Redesigning a minibinder against a Rieske protein

The target is a Rieske (2Fe-2S) protein from Planctomycetota.

Target sequence: MSDEPFDTGLSAEQLDPERPRPIETPWGVMALYRIDGRVHCVQAFCPHLEGPLFEGSLAGNVITCPWHAWRFDVTTGARVDLFRARFGDAARSLARCDVSVSPRGTLLLRRA

Starting binder sequence: MTRVYLVQGGRVLYALEVDTGEELDYRPPKPGEIVRVYIVMKVDGRRRLFTKEVPSEEVAENIEKAVEELLEEARRAQ

Modelled complex:
Amino acid sequence: MSDEPFDTGLSAEQLDPERPRPIETPWGVMALYRIDGRVHCVQAFCPHLEGPLFEGSLAGNVITCPWHAWRFDVTTGARVDLFRARFGDAARSLARCDVSVSPRGTLLLRRA
Amino acid sequence: MTRVYLVQGGRVLYALEVDTGEELDYRPPKPGEIVRVYIVMKVDGRRRLFTKEVPSEEVAENIEKAVEELLEEARRAQ
């Protein structure tokens, strides 16, 4: 069961590259980011205090949470804040899914 | 667990932890802009997400009443 991919029912072309999209999955609420024609999937809510990360500012691969400005690379899940990421804090990364395309053209998710 | 977020223009306007009644943030909405509503509920061990877009005017006069109505709507949609 946990190894089965989750079919979102969405194609990449249904995603707005300027507006990441939250989606329910068996692993919780995740968010889909369309960047340069590729789709990335990370947890929807910031690990800091569960702010709605997907509503933040997206610059390149980096999303900045609209609540407390933690920053993450959505292609890797890695936190990229200069101060906190560099000084031995537990580097909180985003939970991630690998994204592929089903035979019918929908996005499939697998936990990474 | 049930949590409500109202977001406008990339800013969190309002956040409420429903189980404790604790308001986590509150800012008045700007007129003329859409407010995005996100309500996360745990139902039968699974996280459910309710989303809605509302005009700022629907929440500006009485945010607590607006949030109560949105919560009722989200619960009915489950």

All structures and binding effects described here are computed predictions rather than measurements.

The first mutant carries Arg46→Val and Arg48→Ile, both in the binder's fourth strand, and is expected to hurt binding severely. In the starting design, Arg48 forms a salt bridge with target Glu24, while Arg46 only grazes target Thr25 and Pro26. The mutant cannot be placed reliably on the target. Losing the charge pair is a plausible cause, although the two replacements cannot be separated.

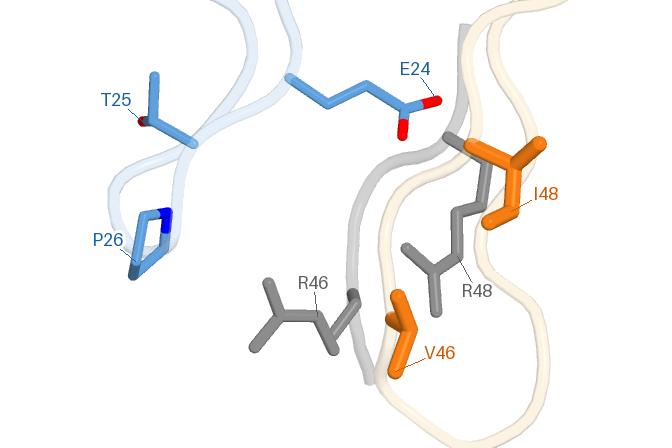
Arg46→Val and Arg48→Ile, with old side chains gray, new ones orange, and target Glu24, Thr25 and Pro26 blue. In every panel, a dashed line is a polar contact in that particular model; the text follows the consensus of the predictions, so the two can differ.

Arg46→His with Arg48→Gln is also expected to hurt greatly. These side chains are polar, yet the binding mode is again uncertain. Glutamine cannot form a salt bridge with target Glu24, and the result suggests that polarity alone is no substitute for this pair of arginines.

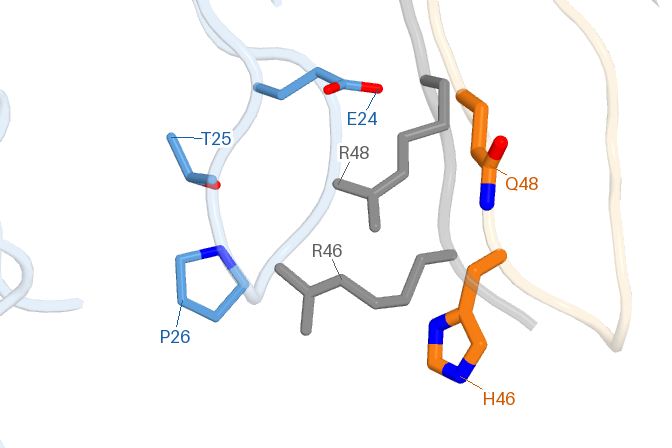
Arg46→His and Arg48→Gln beside target Glu24, Thr25 and Pro26.

Val12→Ile, in the second strand, is expected to make little difference. Both side chains rest against target Pro52, Pro66 and Trp67, so the extra carbon finds no new partner. The starting design remains the parent sequence, on which the next mutant is built.

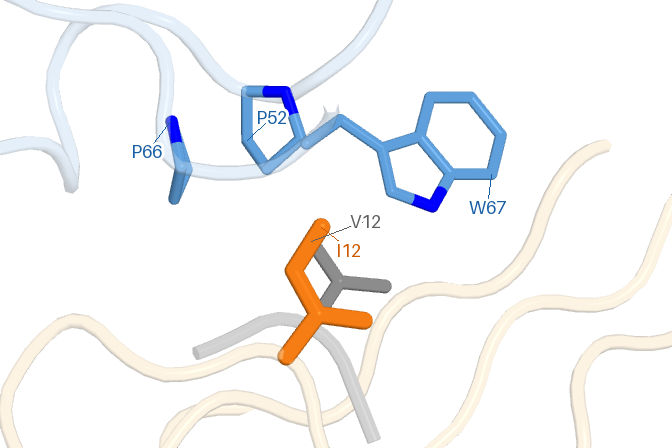
Val12→Ile beside target Pro52, Pro66 and Trp67.

Two loop replacements, Arg27→Ile and Ser56→Ala, are together expected to help. Neither position touches the target consistently before or after, so the contacts do not explain the gain. Both replacements enter the parent sequence.

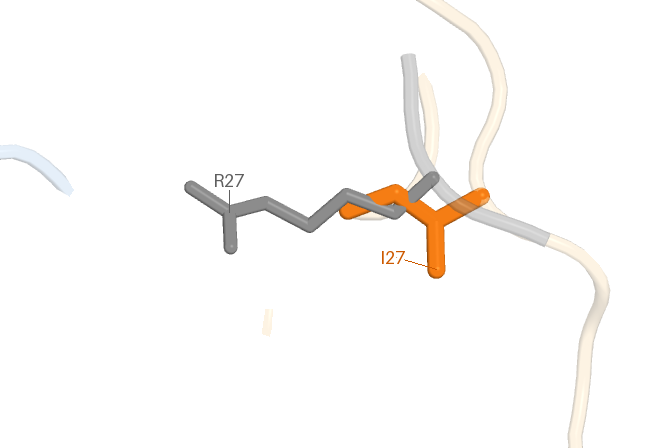
Arg27→Ile, with no target residue near enough to draw.

Pairing Tyr5→Arg in the first strand with Gly10→Lys in a loop is expected to hurt badly. Tyr5 lies against target Phe45, Pro52 and Trp67 and hydrogen bonds to the backbone of target Glu50, whereas Gly10 hardly reaches the target. No dependable complex emerges, perhaps because a flexible, charged chain suits this nonpolar patch less well than a flat ring.

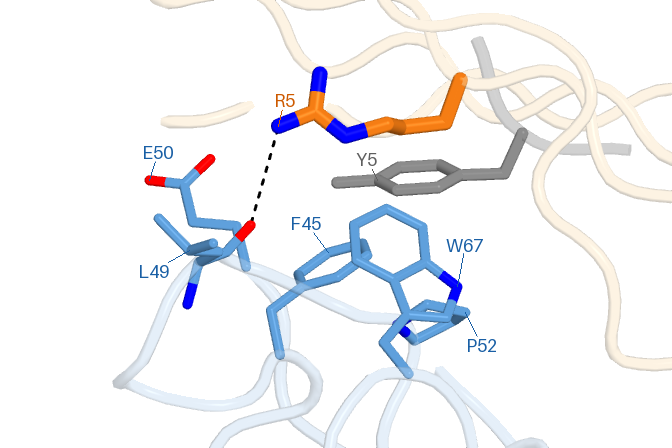
Tyr5→Arg among target Phe45, Leu49, Glu50, Pro52 and Trp67.

Ala15→Arg in the second strand and Arg47→Gln in the fourth are together expected to help greatly. Arg15 keeps alanine's contact with target Trp67 and adds a hydrogen bond to the backbone of target Leu49. Where Arg47 merely brushes the surface, Gln47 settles against target Gly28 and Val29 and hydrogen bonds to the latter's backbone. These additions probably outweigh binder Val12's lost contact with target Trp67, though this mutant cannot divide the credit. Both replacements join the parent sequence.

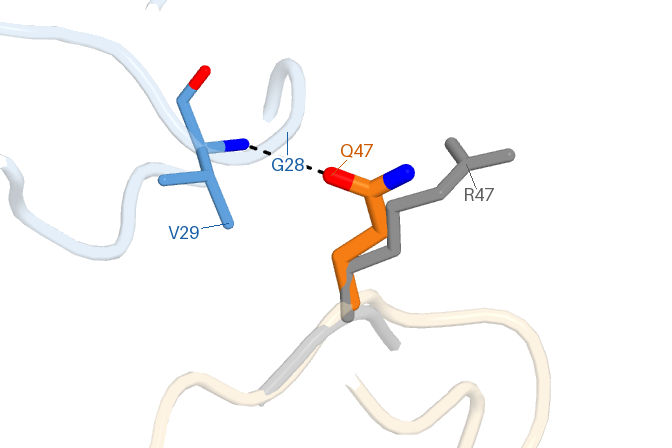
Arg47→Gln beside target Gly28 and Val29.

The mutant with Tyr5→Val and Tyr38→Arg is expected to hurt binding severely. Tyr38, in the third strand, contacts target Pro22, Phe54 and Glu55 and hydrogen bonds to that glutamate. Tyr5 now covers target Phe45 and Pro52, still bonding to the target backbone. Without the two rings the binder has no well-defined placement, plausibly because packing and hydrogen bonds are removed together.

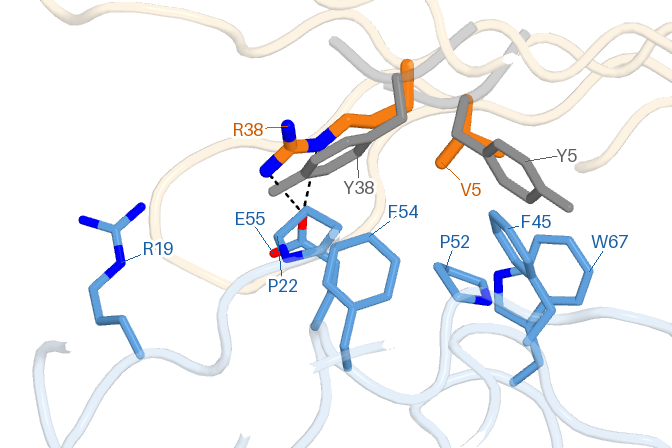
Tyr5→Val and Tyr38→Arg among target residues including Pro22, Phe45, Pro52, Phe54 and Glu55.

Combining Tyr5→Asn with Gln47→Phe is likewise expected to hurt greatly. Asparagine lacks tyrosine's broad face, and phenylalanine has no polar group to offer the backbone of target Val29. Either change could explain why no convincing bound structure is found.

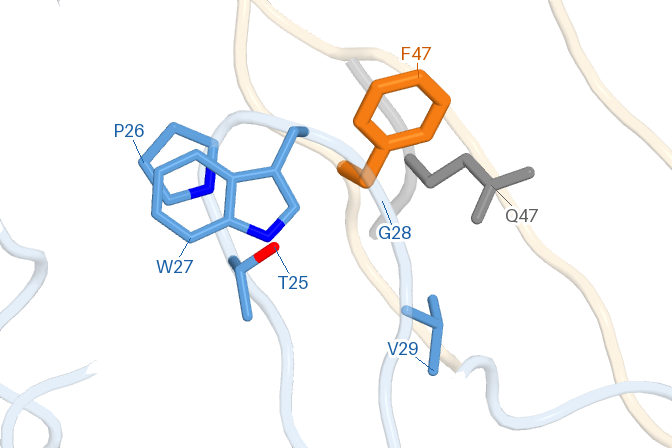
Gln47→Phe near the target segment from Thr25 to Val29.

On its own, Tyr5→Phe is expected to hurt. The ring still meets target Phe45 and Pro52, along with Gly51 and Trp67, but the hydrogen bond to the backbone of target Glu50 disappears. Binder Arg15 also loses its bond to target Leu49. Since only a hydroxyl has been removed, that group appears to supply something extra packing cannot replace.

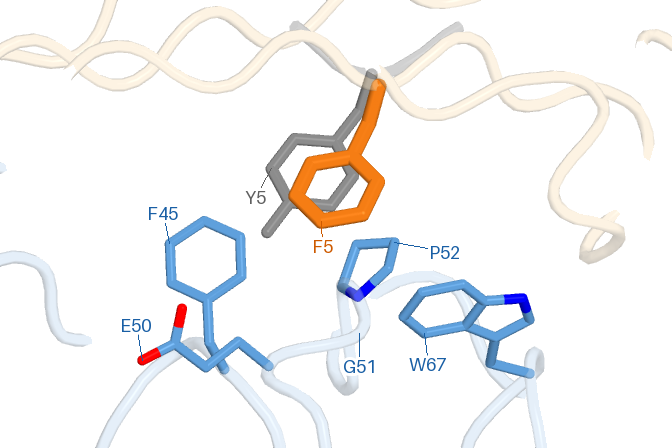
Tyr5→Phe among target Phe45, Glu50, Gly51, Pro52 and Trp67.

Gln47→Glu is expected to leave binding about the same. The similarly shaped glutamate keeps the contact with target Gly28 and the hydrogen bond to the backbone of target Val29, but loses the packing against that valine. Binder Arg15 again gives up its hydrogen bond, so that loss is apparently not always costly. The parent sequence keeps Gln47.

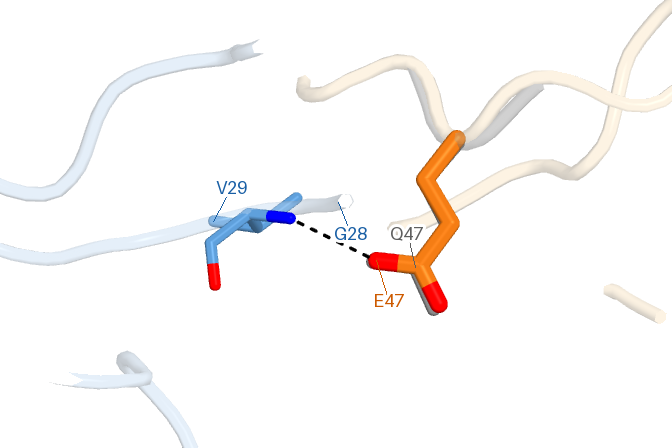
Gln47→Glu beside target Gly28 and Val29.

Val40→Trp in the third strand, with Leu49→Val in the fourth, is expected to hurt badly. Val40 touches target Phe45. The binder's Leu49 sits against target Pro22, Ile23, Glu24 and Val29 and makes a backbone hydrogen bond with Glu24. The mutant's position is unresolved; tryptophan may crowd one site while valine underfills the other.

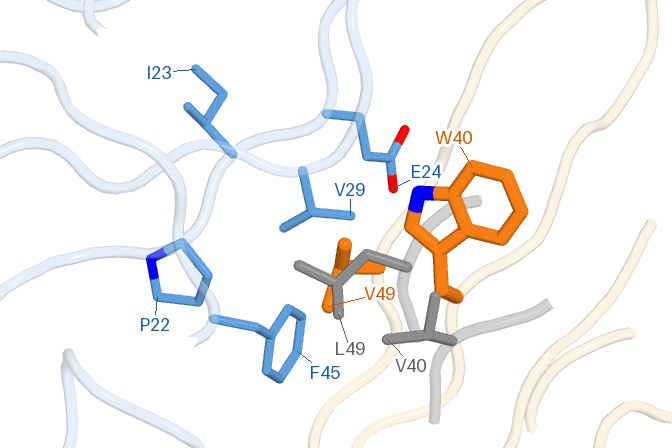
Val40→Trp and Leu49→Val with target Pro22, Ile23, Glu24, Val29 and Phe45.

The single replacement Leu49→Phe is expected to hurt severely as well. Phenylalanine is hydrophobic too, yet it yields no reliable complex. The surface around target Pro22 and Val29 therefore seems to select for shape, accepting branched leucine more readily than a larger, rigid ring.

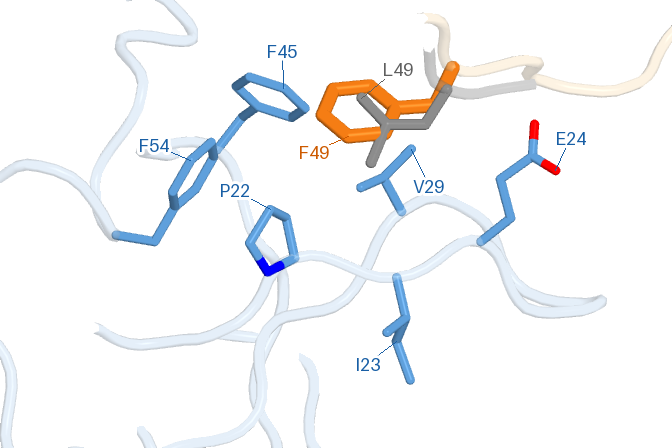
Leu49→Phe among target Pro22, Ile23, Glu24, Val29, Phe45 and Phe54.

Val12→Phe is expected to hurt. The ring retains contact with target Pro52 and Pro66 and reaches Trp67, while binder Arg15 loses its hydrogen bond. The added bulk may shift neighboring interactions, and touching more of the target need not mean fitting it better.

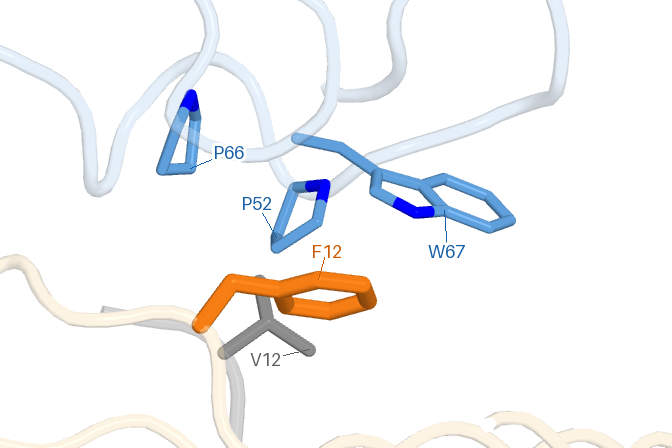
Val12→Phe beside target Pro52, Pro66 and Trp67.

Together, Arg3→Tyr in the first strand and Glu53→Leu in the fourth are expected to hurt greatly. In the parent sequence, Arg3 forms a salt bridge with target Glu50, as Glu53 does with target Arg19. Neutral side chains can preserve neither, which may be why the mutant has no trustworthy placement.

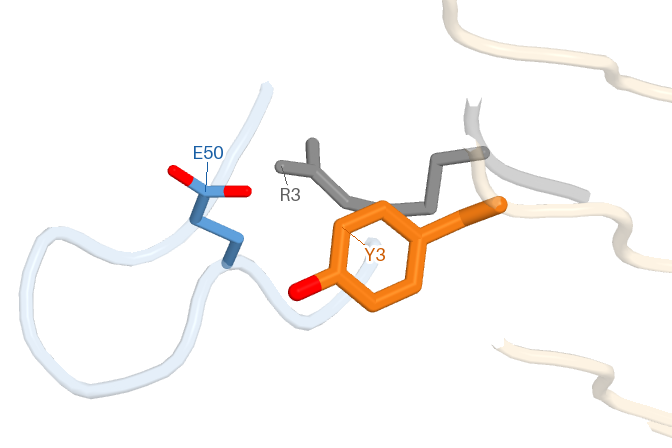
Arg3→Tyr beside target Glu50.

Tyr5→Phe combined with Arg15→Ala is expected to hurt severely. Both new side chains still touch target Trp67, but the hydrogen bonds to the target backbone at Leu49 and Glu50 are absent. Binder Val12 regains target Trp67, and binder Tyr38 loses target Pro22. Because the setback exceeds that of Tyr5→Phe alone, where both bonds are already missing, Arg15 probably contributes more than its hydrogen bond.

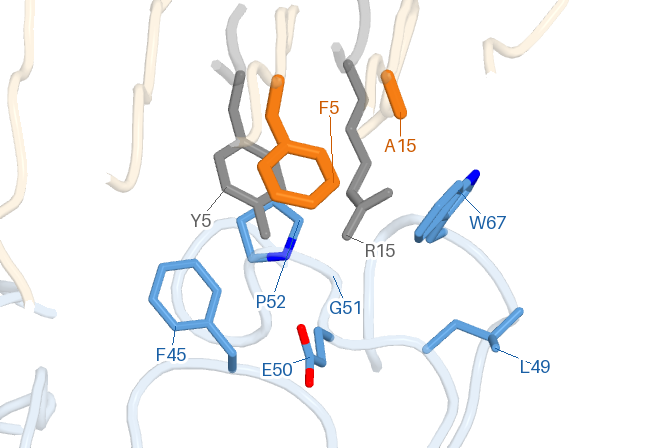
Tyr5→Phe and Arg15→Ala with target Phe45, Leu49, Glu50, Gly51, Pro52 and Trp67.

Made in the current parent sequence, Val12→Ile is expected to help. Valine here reaches only target Pro52 and Pro66, and isoleucine restores the contact with Trp67 without costing binder Arg15 its hydrogen bond. In the starting design valine already touches that tryptophan, which may explain why the same replacement is neutral there. Ile12 is carried forward.

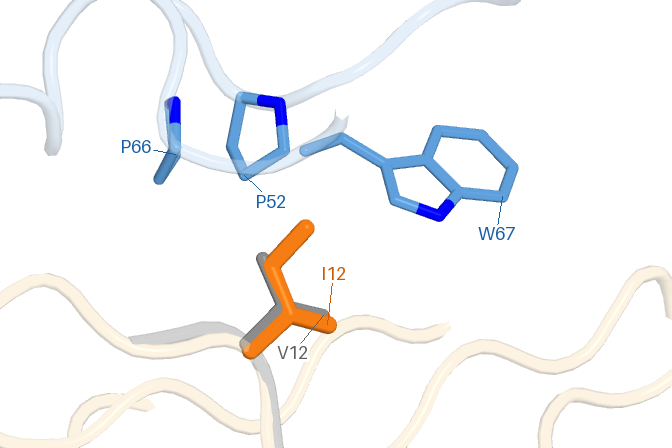
Val12→Ile with target Pro52, Pro66 and Trp67.

The loop replacements Gly9→Arg and Leu24→Tyr are expected to hurt badly. Binder position 9 makes no lasting target contact with either residue, and Tyr24, like leucine, leans on target Trp67. However, binder Ile12 loses its contact with that tryptophan and Arg15 loses its hydrogen bond. The larger ring may disturb this cluster, or the loop may need glycine's flexibility.

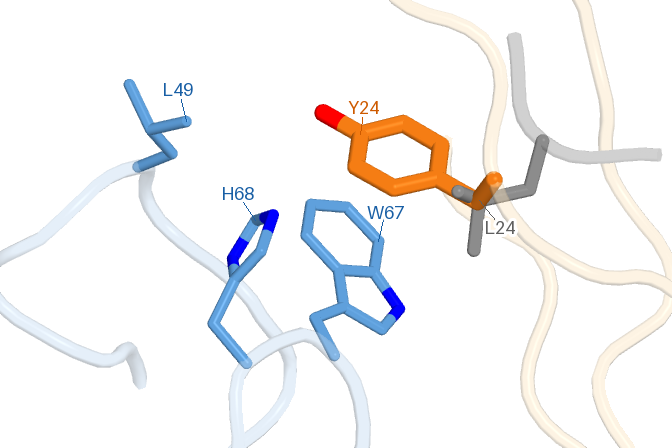
Leu24→Tyr near target Leu49, Trp67 and His68, with the old binder superimposed on the new pose.

When Leu24→Tyr is paired instead with Ala66→Val in the helix, the combination is again expected to hurt greatly. Tyr24 still meets target Trp67, and binder position 66 has no persistent contact in either form. Binder Tyr5 gains target Gly51, but Arg15 loses its hydrogen bond, and binder Tyr38 and Leu49 lose target Pro22 and Ile23, respectively. Suspicion falls on Tyr24, which both mutants share, although it is never tested alone.

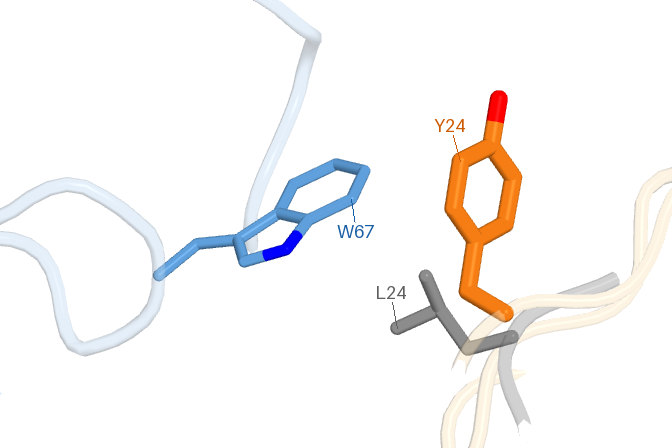
Leu24→Tyr beside target Trp67.

Arg36→Glu in the third strand, together with Arg48→Ile, is expected to hurt severely. Arg36 lies against target Arg19 despite their like charges, and Arg48 touches target Glu24, though without a salt bridge in this parent sequence. Glutamate might relieve the repulsion, but it could create another with nearby target Glu55. No clear binding mode emerges, and since every mutant containing Arg48→Ile fares poorly, the effect of the charge reversal itself is unknown.

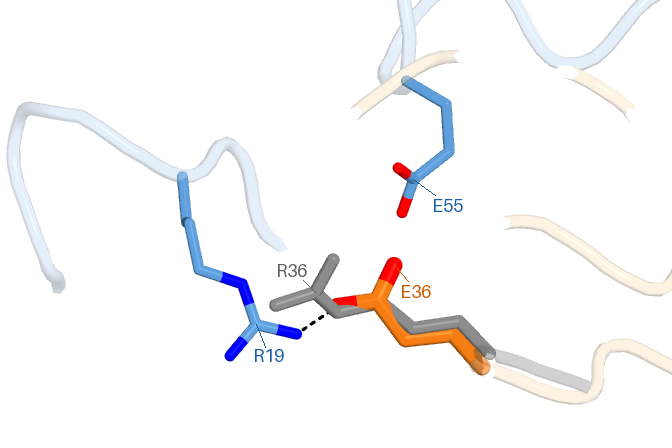
Arg36→Glu near target Arg19 and Glu55.

The best design carries Val12→Ile, Ala15→Arg, Arg27→Ile, Arg47→Gln and Ser56→Ala. Together they are expected to help greatly relative to the starting design, and the interface is predicted with confidence.

Final binder sequence: MTRVYLVQGGRILYRLEVDTGEELDYIPPKPGEIVRVYIVMKVDGRQRLFTKEVPAEEVAENIEKAVEELLEEARRAQ

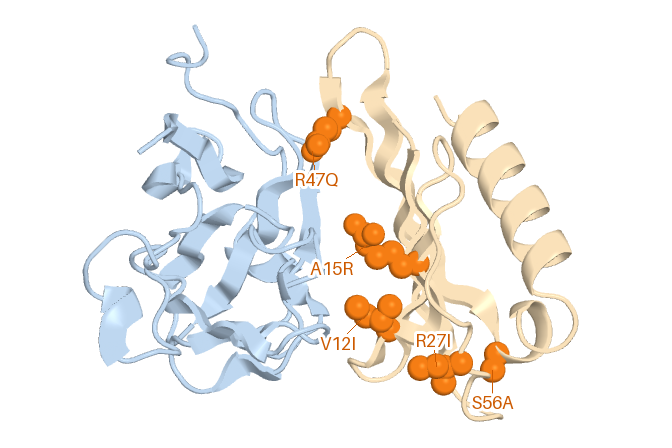
The final complex, with the target pale blue, the binder pale orange and side chains that differ from the start as orange spheres.

The predictions favor a binder whose strands combine closely fitted packing with hydrogen bonds to the target's backbone. Binder Tyr5 supplies both, covering target Phe45 and Pro52 while bonding to Glu50, and binder Tyr38 spans target Pro22, Phe54 and Glu55. Moderately sized aliphatic side chains suit the other nonpolar sites: Ile12 and Leu24 at target Trp67, Val40 at target Phe45, and Leu49 at target Pro22 and Val29. Arginine is favored at binder position 15, near the backbone of target Leu49, and glutamine or glutamate serves at position 47, beside target Val29.

The predictions also favor keeping binder Arg3, Arg48 and Glu53 opposite target Glu50, Glu24 and Arg19, although that evidence, like that for binder positions 24, 38 and 40, comes only from paired replacements. They disfavor removing the Tyr5 hydroxyl, stripping away complementary charges, and putting aromatic rings at binder positions 12 and 49, and possibly 24 and 40.